# Editing a nanobody against a DUF7660 protein

The target is a DUF7660 domain-containing protein from Enterobacterales: MKDDFHPPIDLTKSPVRNKEDIVKLINFLANDVRESPNEWQNNDLPRYLEAMASWIEDMDGFYKNINRPEPNIDWAGLADILQAAKVYE

The starting binder is a nanobody: QVQLQESGGGLVQPGGSLRLSCAASGFIDDILEMRWYRQAPGEEREFVAFIPGYIGLTNYADSVKGRFTISRDNGKNTLYLQMNSLKPEDTAVYFCVAQTLDEPSSWGQGTQVTVSS

Here is the predicted structure of the unmutated complex.
Amino acid sequence: MKDDFHPPIDLTKSPVRNKEDIVKLINFLANDVRESPNEWQNNDLPRYLEAMASWIEDMDGFYKNINRPEPNIDWAGLADILQAAKVYE
Amino acid sequence: QVQLQESGGGLVQPGGSLRLSCAASGFIDDILEMRWYRQAPGEEREFVAFIPGYIGLTNYADSVKGRFTISRDNGKNTLYLQMNSLKPEDTAVYFCVAQTLDEPSSWGQGTQVTVSS
Repeated sequence: MKDDFHPPIDLTKSPVRNKEDIVKLINFLANDVRESPNEWQNNDLPRYLEAMASWIEDMDGFYKNINRPEPNIDWAGLADILQAAKVYE
Repeated sequence: QVQLQESGGGLVQPGGSLRLSCAASGFIDDILEMRWYRQAPGEEREFVAFIPGYIGLTNYADSVKGRFTISRDNGKNTLYLQMNSLKPEDTAVYFCVAQTLDEPSSWGQGTQVTVSS
């Protein structure tokens, strides 16, 4: 059957491509956990932060196991974001 | 916008298996995550499983853990739900849902699963 020239979901690309997209993702996550907390494994701030740390620690192995390039993360930038979020209105 | 079409539902005996499919079309490059929900008559919709887009880490409702597996096909726009060890309480209409960054969730029309002797 040859009638599905739908482009595939590109599982090698993130839907988040720029600064505007990551802001949208963060706002979506904040609303999603508020509206659907039971769908989240880590639905409170301490658990979410602990899971984030665990993921960062393990992530190199995960990307290697699924044969995908490891993202190039600016760790100092991430640290600034996490610290700012404690106090920024 | 994303359009979704479910298939694979039907009548099955307790202990049996079914595989649901959900074909996605439209603006699929923006899909952040995909989910399965189900709804039995007279009840609220219930979360079943989700798979985030890029990294593929899955989560399941407690009632289906170990029996259901959500997956996506590389190179195809299809979400799957493999349902094993089916019980009468799994009887419901199953909905495929896609979430993008900008728009409200897109829902399929649903596929009926009936688990009965």

Residues are numbered sequentially, not by an antibody scheme. The site centres on the target's helical residues L25 and F28, bordered by charged R17, K24, D32 and E39. A target loop around I9 and an aromatic patch at W55 and F62 extend it.

All structures and effects here come from computer predictions of the interface, not from measurements. Each step edits the parent, the best design so far, and only edits that improve on it are kept.

## L32M and R35H

In CDR1, L32 rests on target L25 and F28, while R35 forms salt bridges with target D32 and E39. How do methionine and histidine fare in their places?

The design ranks worse, and the model cannot place it reliably. Either altered packing or lost charge could be responsible.

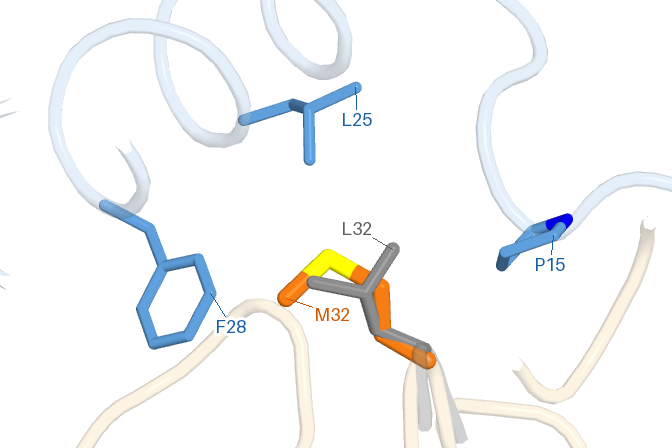
L32M, with the old side chain gray, the new one orange, and target P15, L25 and F28 blue. Here and below, any dashes link polar atoms that lie close in one sampled model; only those that persist from model to model count as bonds in the text.

## E33V and M34Y

CDR1's E33 touches target F28 but lies near the like charge of target D32, and M34 has no steady contact. What do E33V and M34Y do?

They are predicted to diminish binding, leaving the pose uncertain. Position 34 usually faces a nanobody's core, so tyrosine may distort the loop.

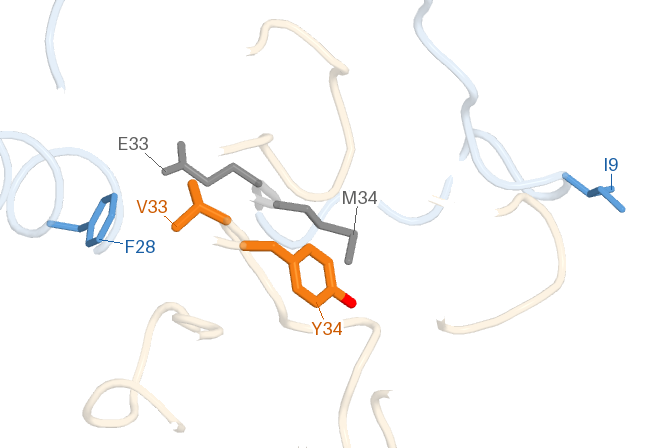
E33V and M34Y with target I9 and F28.

## I55L and D102V

I55 in CDR2 touches target F62, and D102 in CDR3 forms a salt bridge with target K24. What follows from I55L and D102V?

The ranking barely moves. L55 meets target Y63 instead, and V102 still touches target K24, suggesting that the bridge is dispensable.

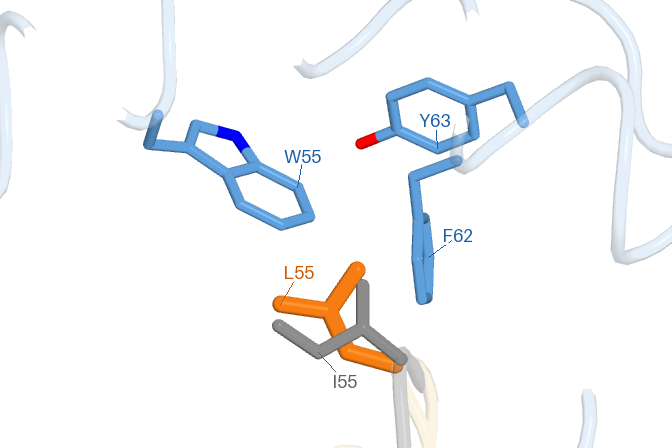
I55L with target W55, F62 and Y63.

## Q99E and T100L

In CDR3, Q99 lies against target F28, while T100 has no lasting contact. Do Q99E and T100L change the prediction?

The design comes out about level. E99 stays on target F28 and L100 finds no partner, but the pose shifts and framework N77 loses contacts with target P8 and I9.

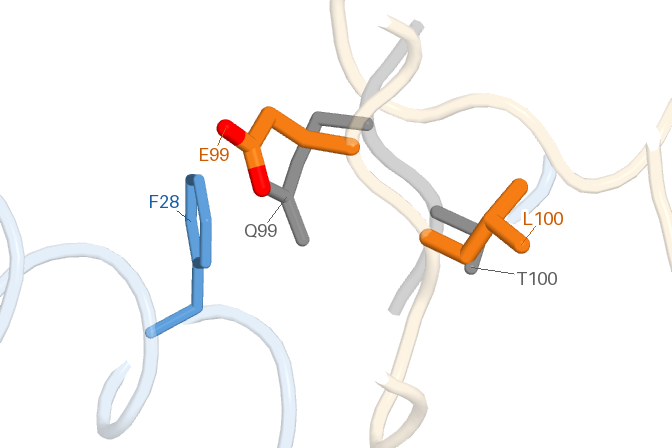
Q99E and T100L with target F28.

## R35I

What happens when isoleucine replaces R35, the CDR1 partner of target D32 and E39?

Predicted binding is about the same. I35 makes no steady contact, the pose shifts, and several other contacts go. The salt bridges appear less important than they look.

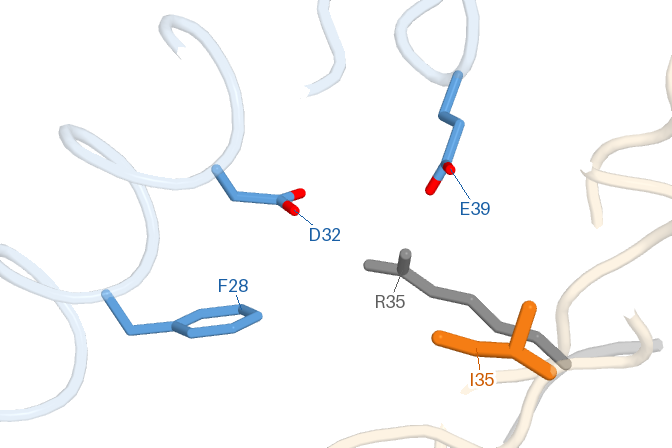
R35I with target F28, D32 and E39.

## Q99E

Q99 still sits against target F28 in the parent. How does Q99E fare alone?

It comes out ahead in the prediction and is carried forward. E99 keeps the same partner, so the contacts do not explain the gain. T100L apparently cancels this benefit when the two are combined.

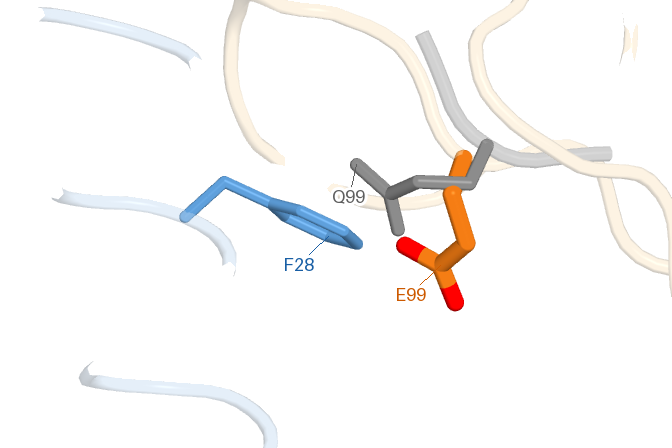
Q99E with target F28.

## G56T

G56 in CDR2 only grazes target F62. What does threonine do here?

The variant is expected to be a weaker binder, and no dependable pose emerges. The loop may need glycine's small size or backbone freedom.

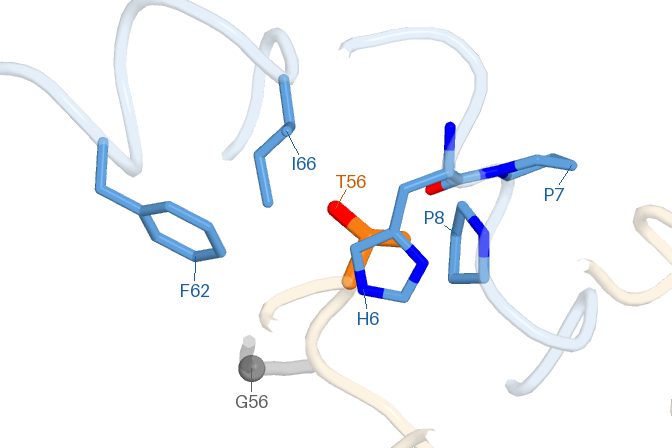
G56T laid onto the parent's pose, with target H6, P7, P8, F62 and I66.

## L57R

CDR2's L57 leans on target W55 and F62. How does arginine compare?

It ranks worse. The pose shifts, and R57 meets target M1, D4 and F5 instead. The aromatic patch probably prefers a hydrophobic partner.

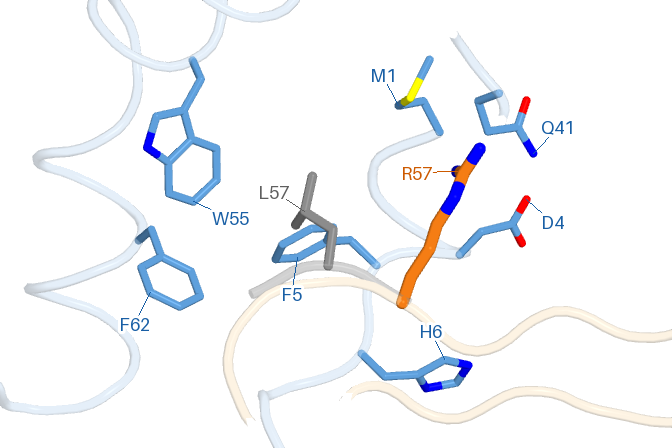
L57R with target M1, D4, F5, W55 and F62.

## D30E and L101I

D30 in CDR1 pairs with target R17, and L101 in CDR3 nestles among target D21, K24 and L25. What comes of D30E and L101I?

The design falls far behind in the prediction and has no reliable pose. Charge and hydrophobicity are preserved, so length or branching likely matters at one or both positions.

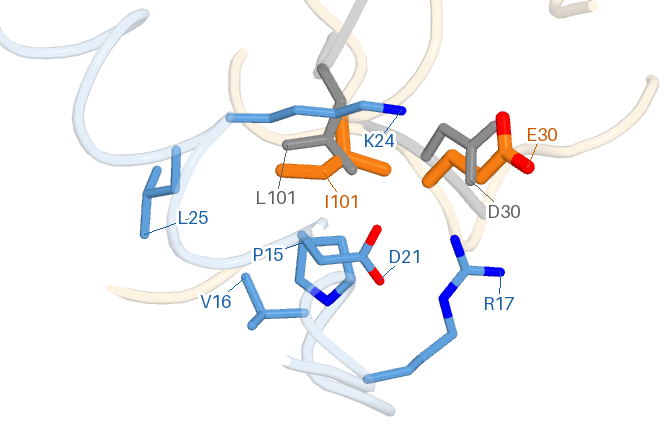
L101I and D30E with target R17, D21, K24 and L25.

## D30N and G53L

D30 has its salt bridge to target R17, while CDR2's G53 just brushes target I9 and L11. What is the effect of D30N with G53L?

The pair is predicted to boost binding, and both edits enter the parent. N30 hydrogen-bonds to target R17, and L53 packs against target I9. The added hydrophobic contact may help, though neither edit is tested alone.

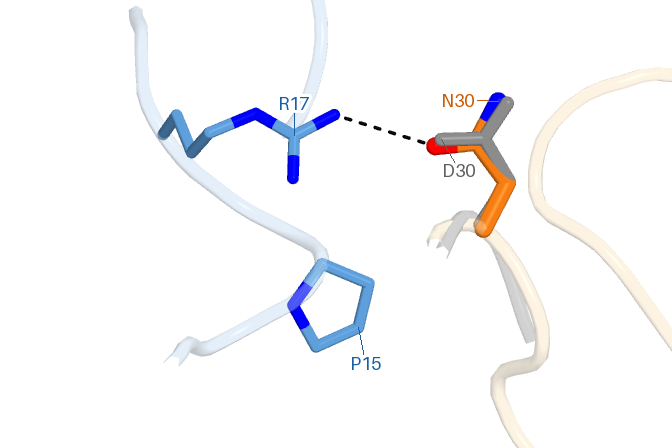
D30N with target P15 and R17.

## L32W

L32 in CDR1 covers target L25 and F28. How does tryptophan do there?

This design is predicted to bind more weakly. W32 touches target P15 and L25 but leaves F28, and binder L101 loses target K24. The ring is probably too bulky.

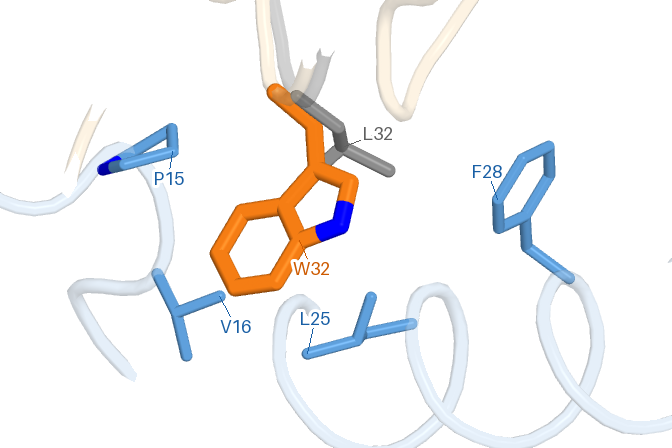
L32W with target P15, V16, L25 and F28.

## I55V

CDR2's I55 now contacts target W55 and F62. What if it becomes valine?

The edit ranks worse. V55 retains both partners, but neighbouring Y54 loses its packing against target K13 and R68. Isoleucine's extra carbon may help position the loop.

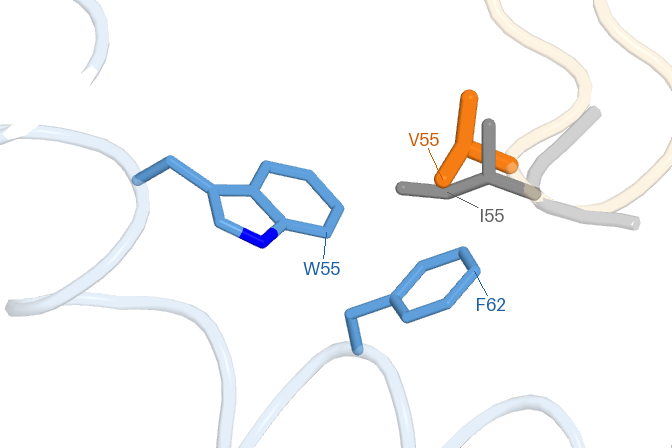
I55V with target W55 and F62.

## L32I and Y54S

L32 sits on target L25 and F28. CDR2's Y54 spans target L11, K13, S14, P15 and R68. Where do L32I and Y54S leave the design?

It comes out behind in the prediction, with a shifted pose. I32 touches target P15 and F28, while S54 holds nothing steadily. Losing the broad ring is a plausible cause, though L32I may contribute.

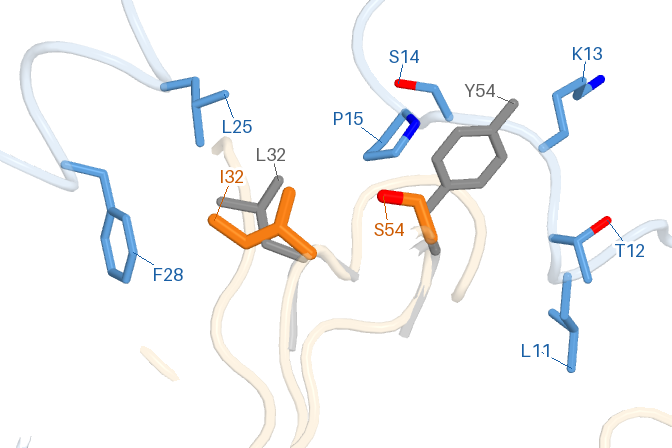
Y54S and L32I with target L11 through P15, L25 and F28.

## N30D and D102N

N30 hydrogen-bonds to target R17, and D102 pairs with target K24. What do N30D and D102N bring?

The design ranks about the same. D30 only grazes target R17, while N102 hydrogen-bonds to target K24, again suggesting that charge at 102 is optional.

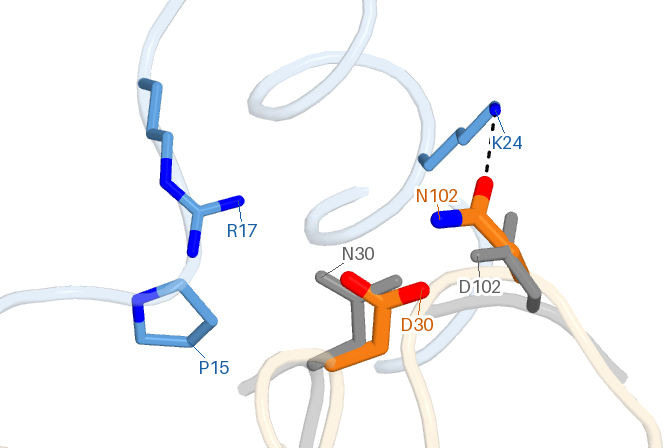
D102N and N30D with target P15, R17 and K24.

## L53Y

L53 in CDR2 rests against target I9. How does tyrosine compare?

The prediction is for weaker binding. Y53 still reaches target I9, but framework R72 loses target L11. A larger, more polar side chain may fit this loop less well.

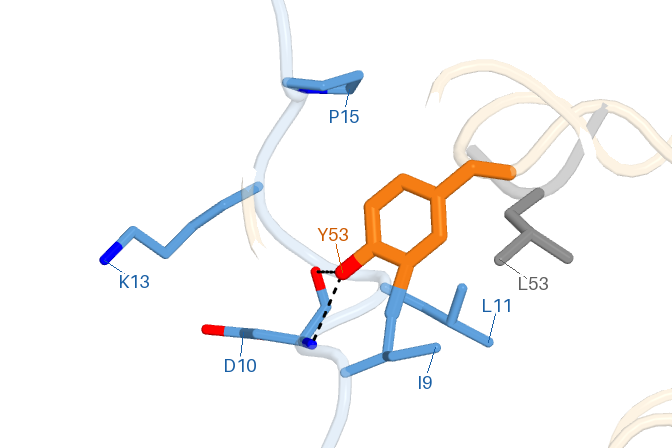
L53Y with target I9, D10, L11, K13 and P15.

## N30D and P52I

N30 shares a hydrogen bond with target R17, and CDR2's P52 has no stable contact. What happens with N30D and P52I?

The design ranks far better and becomes the parent. D30 regains its salt bridge to target R17, while I52 makes no steady contact. N30D brings no gain alongside D102N, so replacing proline may help by relaxing CDR2, but neither edit is isolated.

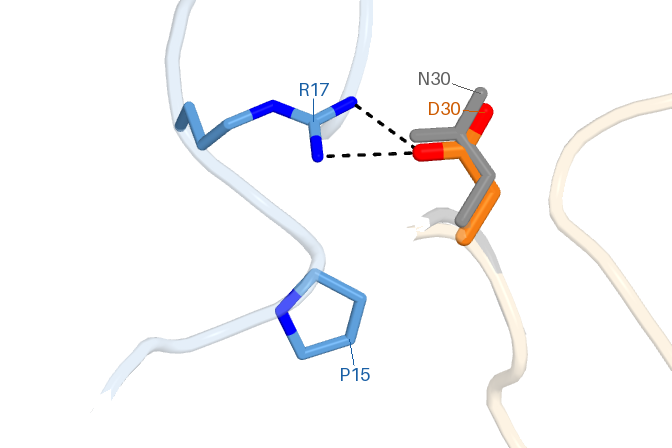
N30D with target P15 and R17.

## R35M and L101H

R35 bridges to target D32 and E39, and L101 lies among target D21, K24 and L25. How do R35M and L101H fare?

The variant is expected to be a far weaker binder, and its placement is uncertain. Since R35I is tolerated in an earlier parent, suspicion falls on putting polar histidine in leucine's niche.

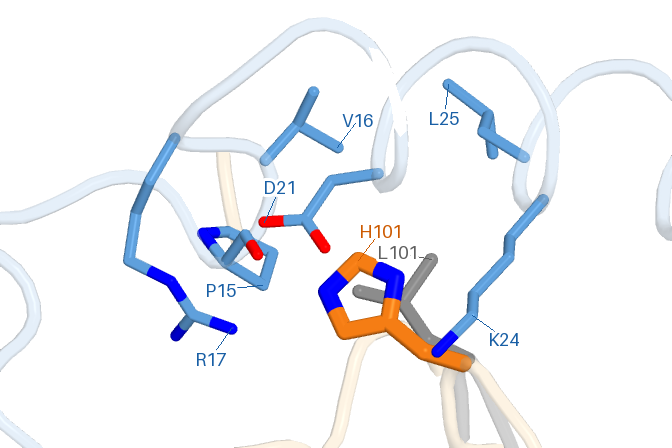
L101H laid onto the parent's pose, with target V16, D21, K24 and L25.

## L57F

In this parent, L57 touches target W55. What does phenylalanine change?

Predicted binding holds roughly steady. F57 reaches both target W55 and F62, while binder I28 loses target P8. The patch seems to accept either hydrophobic residue.

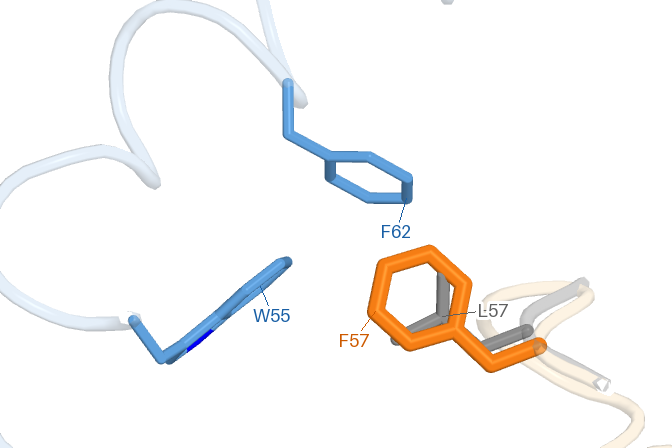
L57F with target W55 and F62.

## I31R and L32R

In CDR1, I31 skims target I9 and P15, and L32 contacts target P15, L25 and F28. What if both become arginine?

The design ranks far worse. R32 stays on target L25 and F28, but R31 meets target R17, the pose shifts, and binder D30 loses its salt bridge. Positive charge probably suits neither the hydrophobic patch nor the nearby arginine.

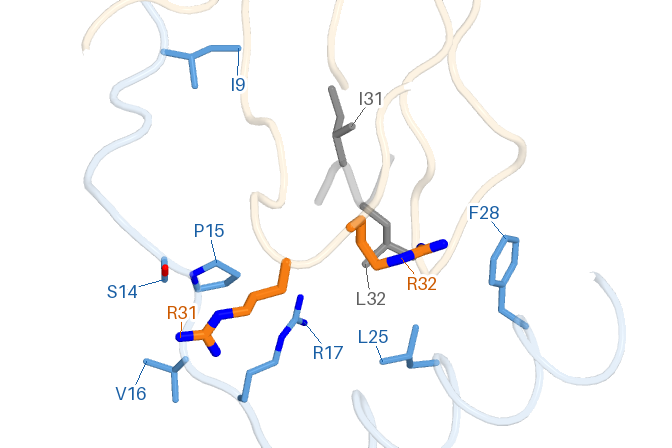
L32R and I31R with target I9, P15, R17, L25 and F28.

## What this target wants

The best design carries P52I, G53L and Q99E, and ranks far better than the start, with a confidently predicted interface: QVQLQESGGGLVQPGGSLRLSCAASGFIDDILEMRWYRQAPGEEREFVAFIILYIGLTNYADSVKGRFTISRDNGKNTLYLQMNSLKPEDTAVYFCVAETLDEPSSWGQGTQVTVSS

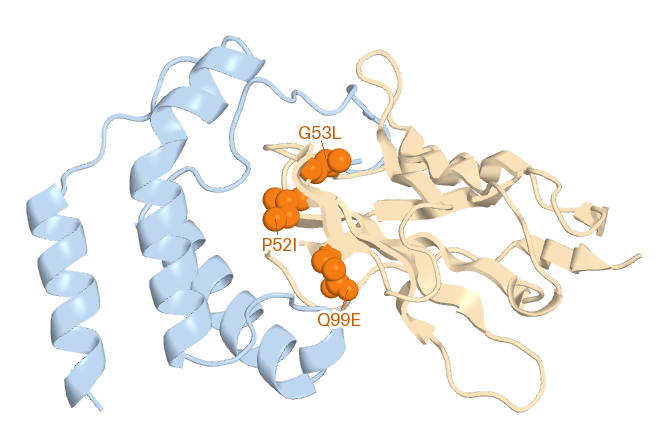
The final complex, with the target pale blue, the binder pale orange, and side chains that differ from the start as orange spheres.

The predictions favor leucines at binder positions 32 and 101, against the target surface around L25 and F28. In CDR2, they favor leucine at 53 against target I9, tyrosine at 54 across the adjoining loop, and hydrophobic residues at the aromatic patch: isoleucine or leucine at 55, leucine or phenylalanine at 57.

Glutamate is preferred at binder position 99, and the best design combines I52 with a D30 salt bridge to target R17. The bridges from binder R35 and D102 appear more negotiable.

The predictions argue against tryptophan at 32, tyrosine at 53, valine at 55, threonine at 56 and arginine at 57. Paired edits also warn, less directly, against putting arginines at 31 and 32 or replacing Y54 or L101.